# Side-chain substitutions in a minibinder against an S4 domain-containing protein

The target is an S4 domain-containing protein from *Aneurinibacillus thermoaerophilus*.

Target sequence: MNILAVLTQTGMCPTHGEARRMVFQGAVKVDKELTNNPDLRLQDGIYEVSVGIKKNCILKICGGQLASFFPRKAGR

Starting binder sequence: NPPSSPAEIEDALYKVALALEVIIWHYRNGLPIDIREARAAVREGRSLARRAPPGSRNARRVRRLVRIVERHIREAASQ

Computed backbone of the complex, before any changes:
Amino acid sequence: MNILAVLTQTGMCPTHGEARRMVFQGAVKVDKELTNNPDLRLQDGIYEVSVGIKKNCILKICGGQLASFFPRKAGR
Amino acid sequence: NPPSSPAEIEDALYKVALALEVIIWHYRNGLPIDIREARAAVREGRSLARRAPPGSRNARRVRRLVRIVERHIREAASQ
Repeated sequence: MNILAVLTQTGMCPTHGEARRMVFQGAVKVDKELTNNPDLRLQDGIYEVSVGIKKNCILKICGGQLASFFPRKAGR
Repeated sequence: NPPSSPAEIEDALYKVALALEVIIWHYRNGLPIDIREARAAVREGRSLARRAPPGSRNARRVRRLVRIVERHIREAASQ
């Protein structure tokens, strides 16, 4: 599943354009590791994805689709 | 292959903690949980926590999450 689709479908970014900009600006982390590749594809699995310091989500990808997600509060 | 270095063990603890948190969130929100998957995550979390360096925050977190998931498994089995 493409990272821009993850960011928009979880509501962390309102548009693909904003999602793409946030990736290029180095604001996006997957499992606490920065990514600046807007073409990144996440395999099926469980991930923590964040945008900046305020938006954080744990999500599950199953069959190439977002199966579930929920916000995770930073520092907990 | 199982993790062999302290850094690999910490990474594996981080990932299993995410899996445990997803299970807990599903249970707390009245969504079905896969009992076999939940038990497997508990077993993996315990195994990794035994292998963690002393004072590992990830190991402590995983042990707490394991206790919660075990309680949820028991509650689900009693319904």

Every structure and outcome described here is a computed prediction rather than a measurement.

## Leucine 18 to isoleucine, glutamate 21 to arginine, arginine 61 to tryptophan

The binder's Leu18 rests against target Ile46, Tyr47, Glu48 and Ile58. Its Glu21 touches target Ile58 and forms a salt bridge with target Arg72, which also lies near binder Arg61. The candidate scores far below the starting design. No reliable pose emerges, but reversing the charge opposite Arg72 is one plausible cause.

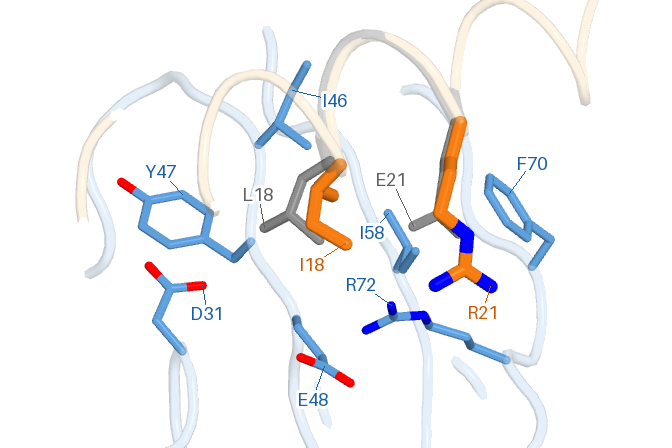
Leucine 18 to isoleucine and glutamate 21 to arginine, overlaid on the earlier pose, with old side chains gray, new ones orange and target residues, including Ile58 and Arg72, blue. These views use one predicted model apiece and draw its polar contacts as dashes; the text goes by what most predictions agree on, which may be fewer bonds.

## Valine 22 to leucine, tryptophan 25 to glycine

Binder Val22 contacts target Ile46 and Phe70, and binder Trp25 also leans on Phe70. The pair is predicted to strengthen binding, and this candidate becomes the incumbent.

Leu22 reaches target Ile58, Phe69 and Phe70. Gly25 only grazes Phe70, but binder His26 now meets that ring and hydrogen-bonds to the Phe69 backbone. Removing the bulky indole may let the helix settle closer, though neither substitution is tested alone.

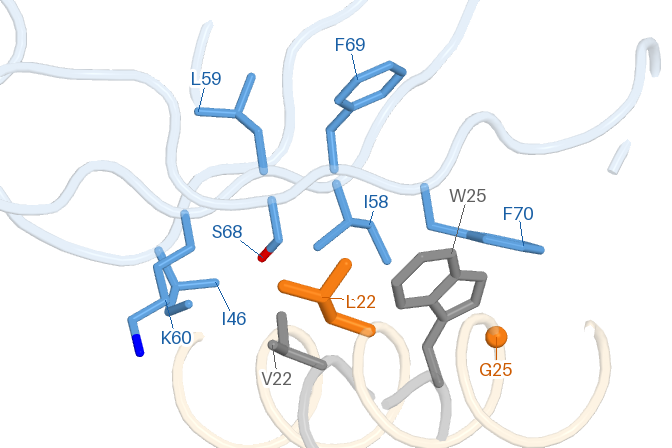
Valine 22 to leucine and tryptophan 25 to glycine, beside target Ile58, Phe69 and Phe70.

## Lysine 15 to isoleucine, leucine 22 to phenylalanine

Binder Lys15 forms a salt bridge with target Asp31 and a hydrogen bond to the target's Ile46 backbone, while binder Leu22 holds its new nonpolar contacts. The candidate comes out far behind in the prediction, with no dependable placement. Isoleucine can make neither polar bond, and phenylalanine may be too large.

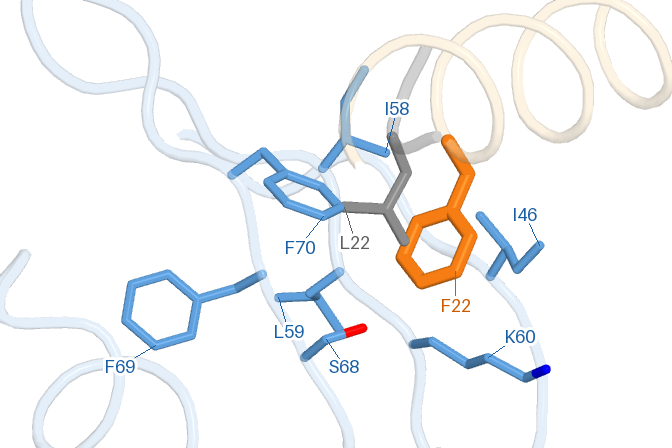
Leucine 22 to phenylalanine, near target Ile58, Phe69 and Phe70.

## Alanine 19 to leucine, glutamate 70 to lysine

Binder Ala19 scarcely reaches target Ile46, and binder Glu70, on the third helix, has no lasting target contact. This candidate scores above the incumbent and replaces it. Leu19 now sits against Ile46, as does binder Lys15. Better burial of that hydrophobic side chain is the likely gain, although Lys70 could contribute indirectly.

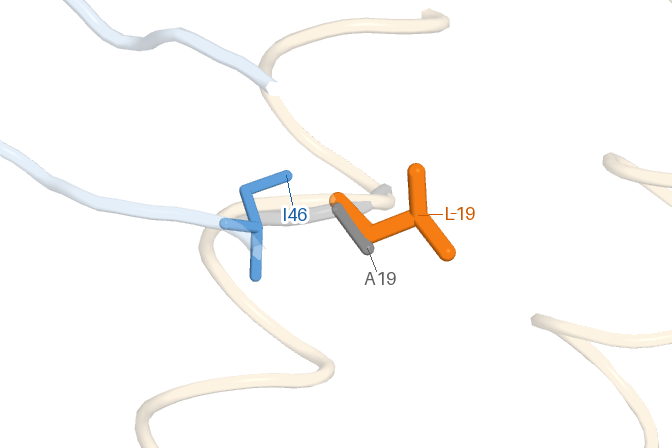
Alanine 19 to leucine, beside target Ile46.

## Leucine 18 to arginine, glutamate 21 to methionine

Binder Leu18 lies on the target strands around Tyr47 and Ile58, and binder Glu21 pairs with target Arg72. The substitutions are predicted to weaken binding greatly.

Arg18 bonds to target Asp31 and the Ile46 backbone, while binder Lys15 loses those same partners. Met21 touches Ile58 and Arg72 without a salt bridge. The arginine appears merely to take over existing bonds while a charge pair is lost.

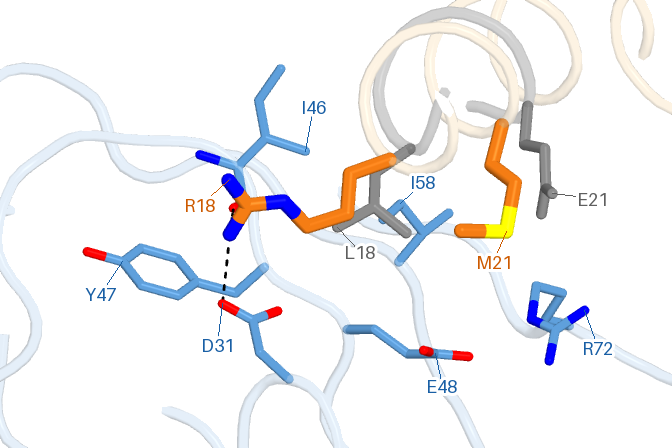
Leucine 18 to arginine and glutamate 21 to methionine, with target Asp31, Ile46 and Arg72.

## Glutamate 21 to methionine, leucine 22 to isoleucine, glycine 25 to alanine

In the incumbent, Glu21 bridges to target Arg72, Leu22 contacts target Ile46, Ile58, Phe69 and Phe70, and Gly25 skims Phe70. The candidate scores far lower.

Met21 gives up the salt bridge, Ile22 trades Phe69 for target Leu59, and Ala25 presses on Phe70. Binder His26 loses its hydrogen bond to the target backbone, suggesting that the helix sits less favorably.

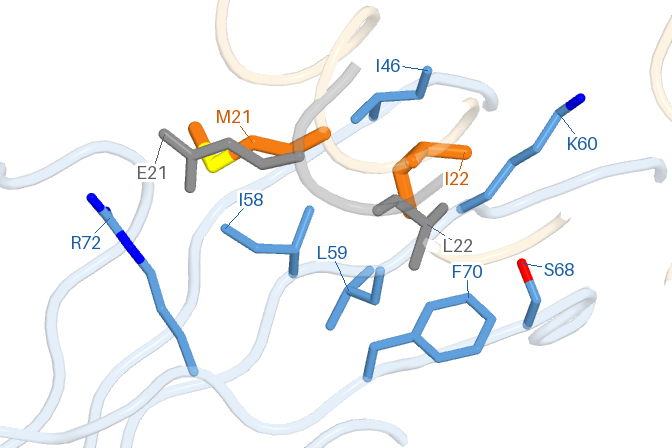
Leucine 22 to isoleucine and glutamate 21 to methionine, with target Leu59, Phe70 and Arg72.

## Leucine 22 to tryptophan, arginine 61 to alanine

Binder Leu22 occupies the hydrophobic patch around target Phe70, and binder Arg61 sits near the like charge of target Arg72. The pair is predicted to be very harmful, leaving the pose uncertain. Crowding by tryptophan probably outweighs any relief of charge repulsion.

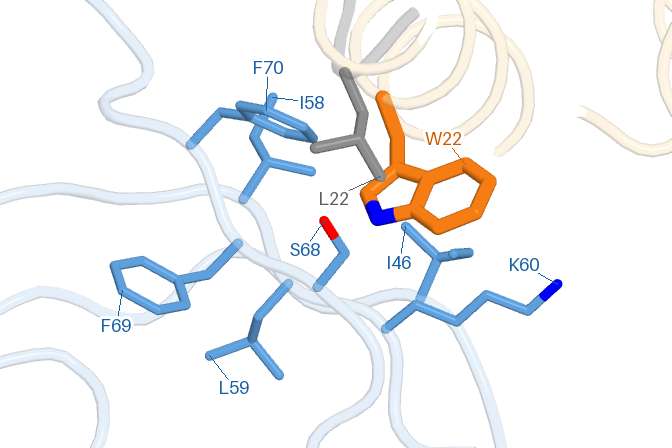
Leucine 22 to tryptophan, near target Ile46, Ile58 and Phe70.

## Lysine 15 to leucine, glutamate 37 to glutamine

The binder's Lys15 and Glu37 form salt bridges with target Asp31 and Lys60, respectively. This candidate falls far behind the incumbent and cannot be placed reliably. Both replacements are neutral, so the loss of charge pairing is a likely explanation.

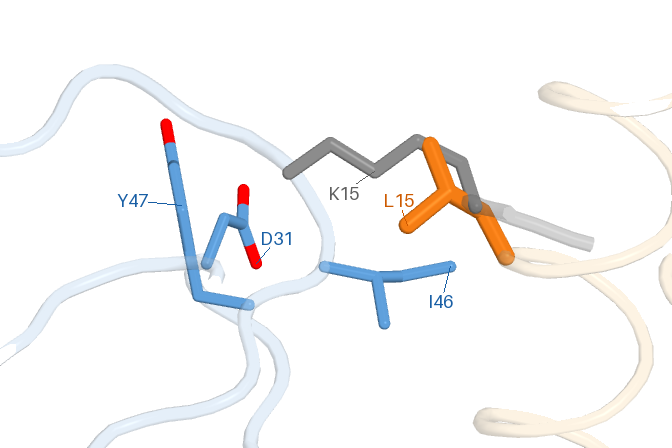
Lysine 15 to leucine, near target Asp31, Ile46 and Tyr47.

## Leucine 18 to phenylalanine, leucine 19 to isoleucine, asparagine 29 to isoleucine

On the binder's first helix, Leu18 lies across the target strands, Leu19 covers target Ile46 and Asn29 touches target Phe70. Predicted binding weakens sharply, and no convincing complex forms. All the replacements are hydrophobic, which suggests that shape matters as well as nonpolar character.

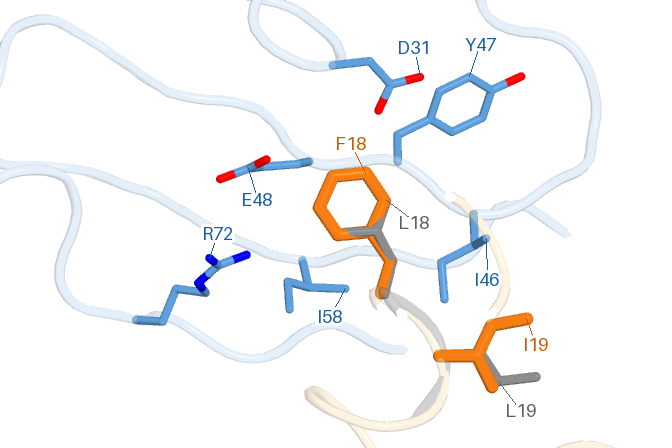
Leucine 18 to phenylalanine and leucine 19 to isoleucine, overlaid on the earlier pose by target Ile46, Tyr47 and Ile58.

## Tyrosine 14 to aspartate, lysine 15 to phenylalanine

Binder Tyr14 touches target Asp31 and hydrogen-bonds to target Glu48, while binder Lys15 pairs with Asp31. The candidate scores far below the incumbent, its position unresolved. Adding a negative charge and removing a positive one probably suits this acidic region poorly.

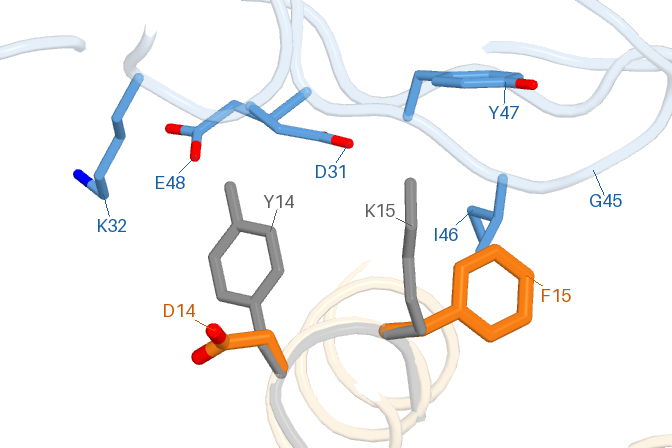
Tyrosine 14 to aspartate and lysine 15 to phenylalanine, overlaid on the earlier pose by target Asp31 and Glu48.

## Glutamate 21 to glutamine, leucine 22 to lysine, glutamate 37 to asparagine

Binder Glu21 and Glu37 pair with target Arg72 and Lys60, and binder Leu22 fills the hydrophobic patch. The combination is predicted to be highly harmful and yields no trustworthy pose. It plausibly suffers both from neutralizing the acids and from placing a charge against nonpolar side chains.

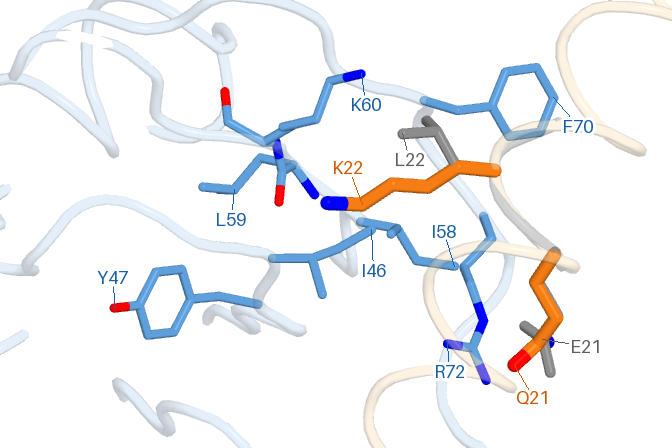
Leucine 22 to lysine and glutamate 21 to glutamine, overlaid on the earlier pose by target Ile58, Phe70 and Arg72.

## Leucine 18 to valine, asparagine 29 to tyrosine

Binder Leu18 contacts target Ile46, Tyr47, Glu48 and Ile58, and binder Asn29 meets target Phe70. The candidate comes out far behind in the prediction.

Tyr29 still meets Phe70, but Val18 loses Glu48, and binder Lys15 lets go of target Asp31 and Ile46. Losing the lysine's bonds may be the main cost, even though that residue is unchanged.

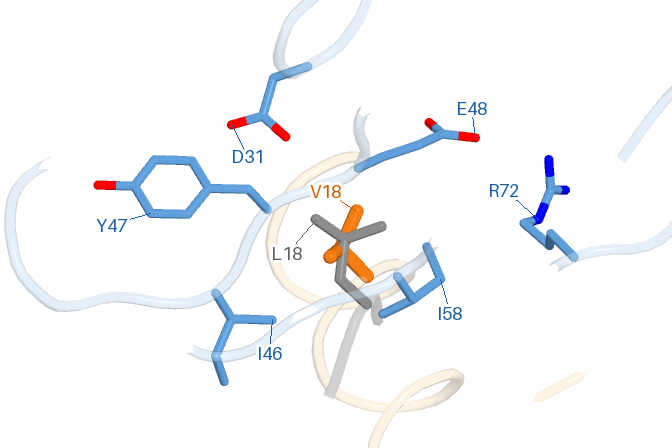
Leucine 18 to valine, with target Ile46, Tyr47, Glu48 and Ile58.

## Glutamate 21 to lysine, leucine 22 to proline, asparagine 29 to aspartate

Binder Glu21 pairs with target Arg72, while binder Leu22 and Asn29 share target Phe70. These substitutions score far below the incumbent and give no clear binding mode. Proline probably distorts the helix, and lysine may repel Arg72.

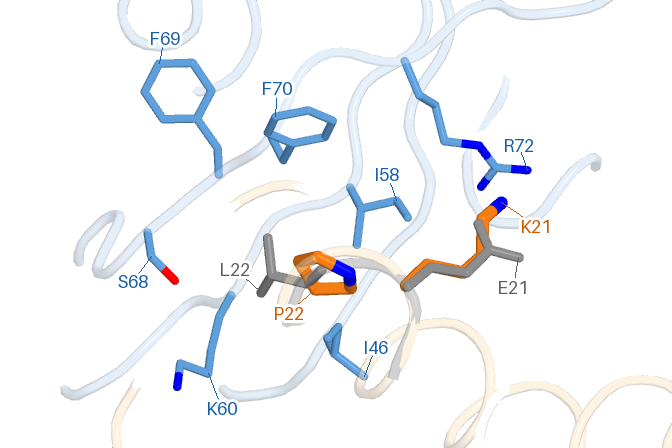
Leucine 22 to proline and glutamate 21 to lysine, overlaid on the earlier pose by target Phe70 and Arg72.

## Aspartate 11 to methionine, leucine 20 to methionine, serine 78 to alanine

None of these binder residues touches the target consistently. The set is predicted to be helpful and is carried forward. The new side chains make no steady contact either, and binder Leu18 loses touch with target Ile46, so the contacts do not explain the gain.

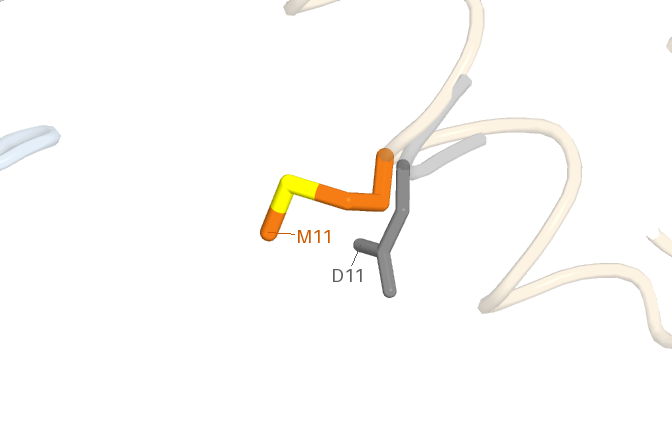
Aspartate 11 to methionine, with no target residue near enough to draw.

## Glutamate 21 to glutamine, leucine 22 to arginine

In the new incumbent, Glu21 contacts target Ile58 and Arg72, and Leu22 rests on target Phe69 and Phe70. The pair is predicted to weaken binding severely.

The binder shifts, with its Gln21 and Tyr14 losing their partners. Arg22 hydrogen-bonds to target Asn56 and the Phe70 backbone but lies close to the positive Arg72. Its new bonds apparently cannot repay the disruption.

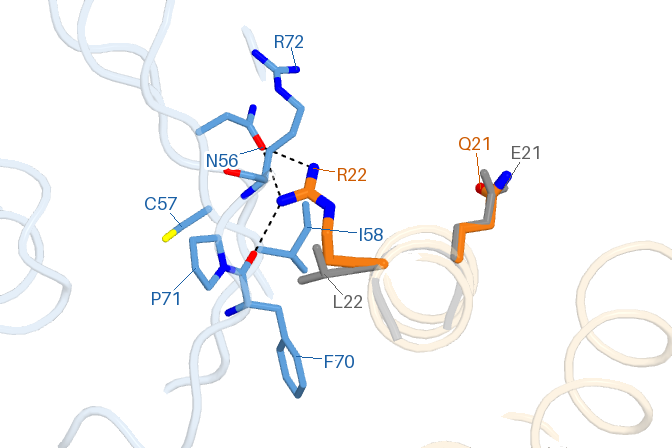
Leucine 22 to arginine and glutamate 21 to glutamine, with the old binder overlaid on the new pose by target Asn56, Phe70 and Arg72.

## Leucine 18 to valine, histidine 26 to isoleucine

Binder Leu18 touches target Tyr47, Glu48 and Ile58, while binder His26 engages the target's Phe69 backbone and Phe70 ring. The candidate scores far below the incumbent.

Val18 keeps its partners and adds target Ile46. Ile26 retains Phe70 but cannot supply the hydrogen bond. Binder Leu22 and Glu37 also lose target Phe69 and Lys60, respectively, suggesting that this end of the interface loosens.

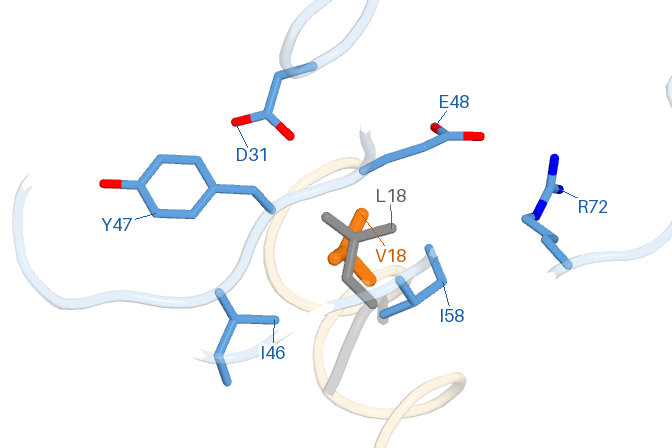
Leucine 18 to valine, beside target Ile46, Tyr47, Glu48 and Ile58.

## What the target wants from a binder

The best design scores far above the start. It carries valine 22 to leucine, tryptophan 25 to glycine, alanine 19 to leucine, glutamate 70 to lysine, aspartate 11 to methionine, leucine 20 to methionine and serine 78 to alanine.

Final binder sequence: NPPSSPAEIEMALYKVALLMELIIGHYRNGLPIDIREARAAVREGRSLARRAPPGSRNARRVRRLVRIVKRHIREAAAQ

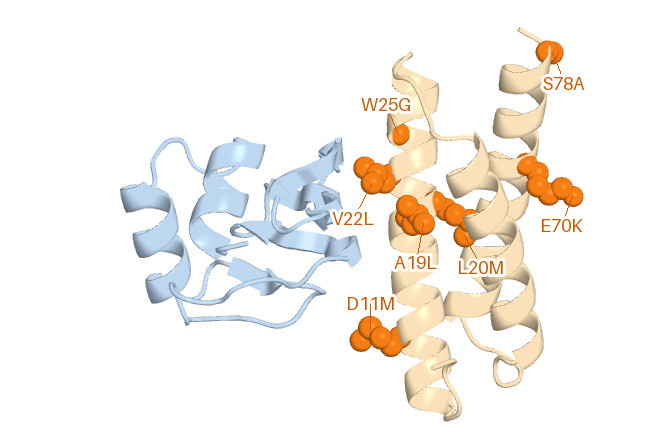
The final complex, with the target pale blue, the binder pale orange and side chains that differ from the start as orange spheres.

The predictions favor a binder helix that lays leucines 18, 19 and 22 across the target's strands, covering Ile46, Tyr47, Ile58, Phe69 and Phe70. Glycine at binder position 25 appears to leave room for His26 to bond to the target's Phe69 backbone, with binder Asn29 alongside target Phe70.

Around this core, they favor complementary polar groups: binder Lys15 for target Asp31, Tyr14 for target Glu48, Glu21 for target Arg72 and Glu37 for target Lys60.

They disfavor candidates that remove those salt bridges, put aromatic, beta-branched or positively charged residues at binder positions 18 or 22, or introduce proline at 22. Because every candidate combines substitutions, these preferences are inferred from patterns rather than isolated effects.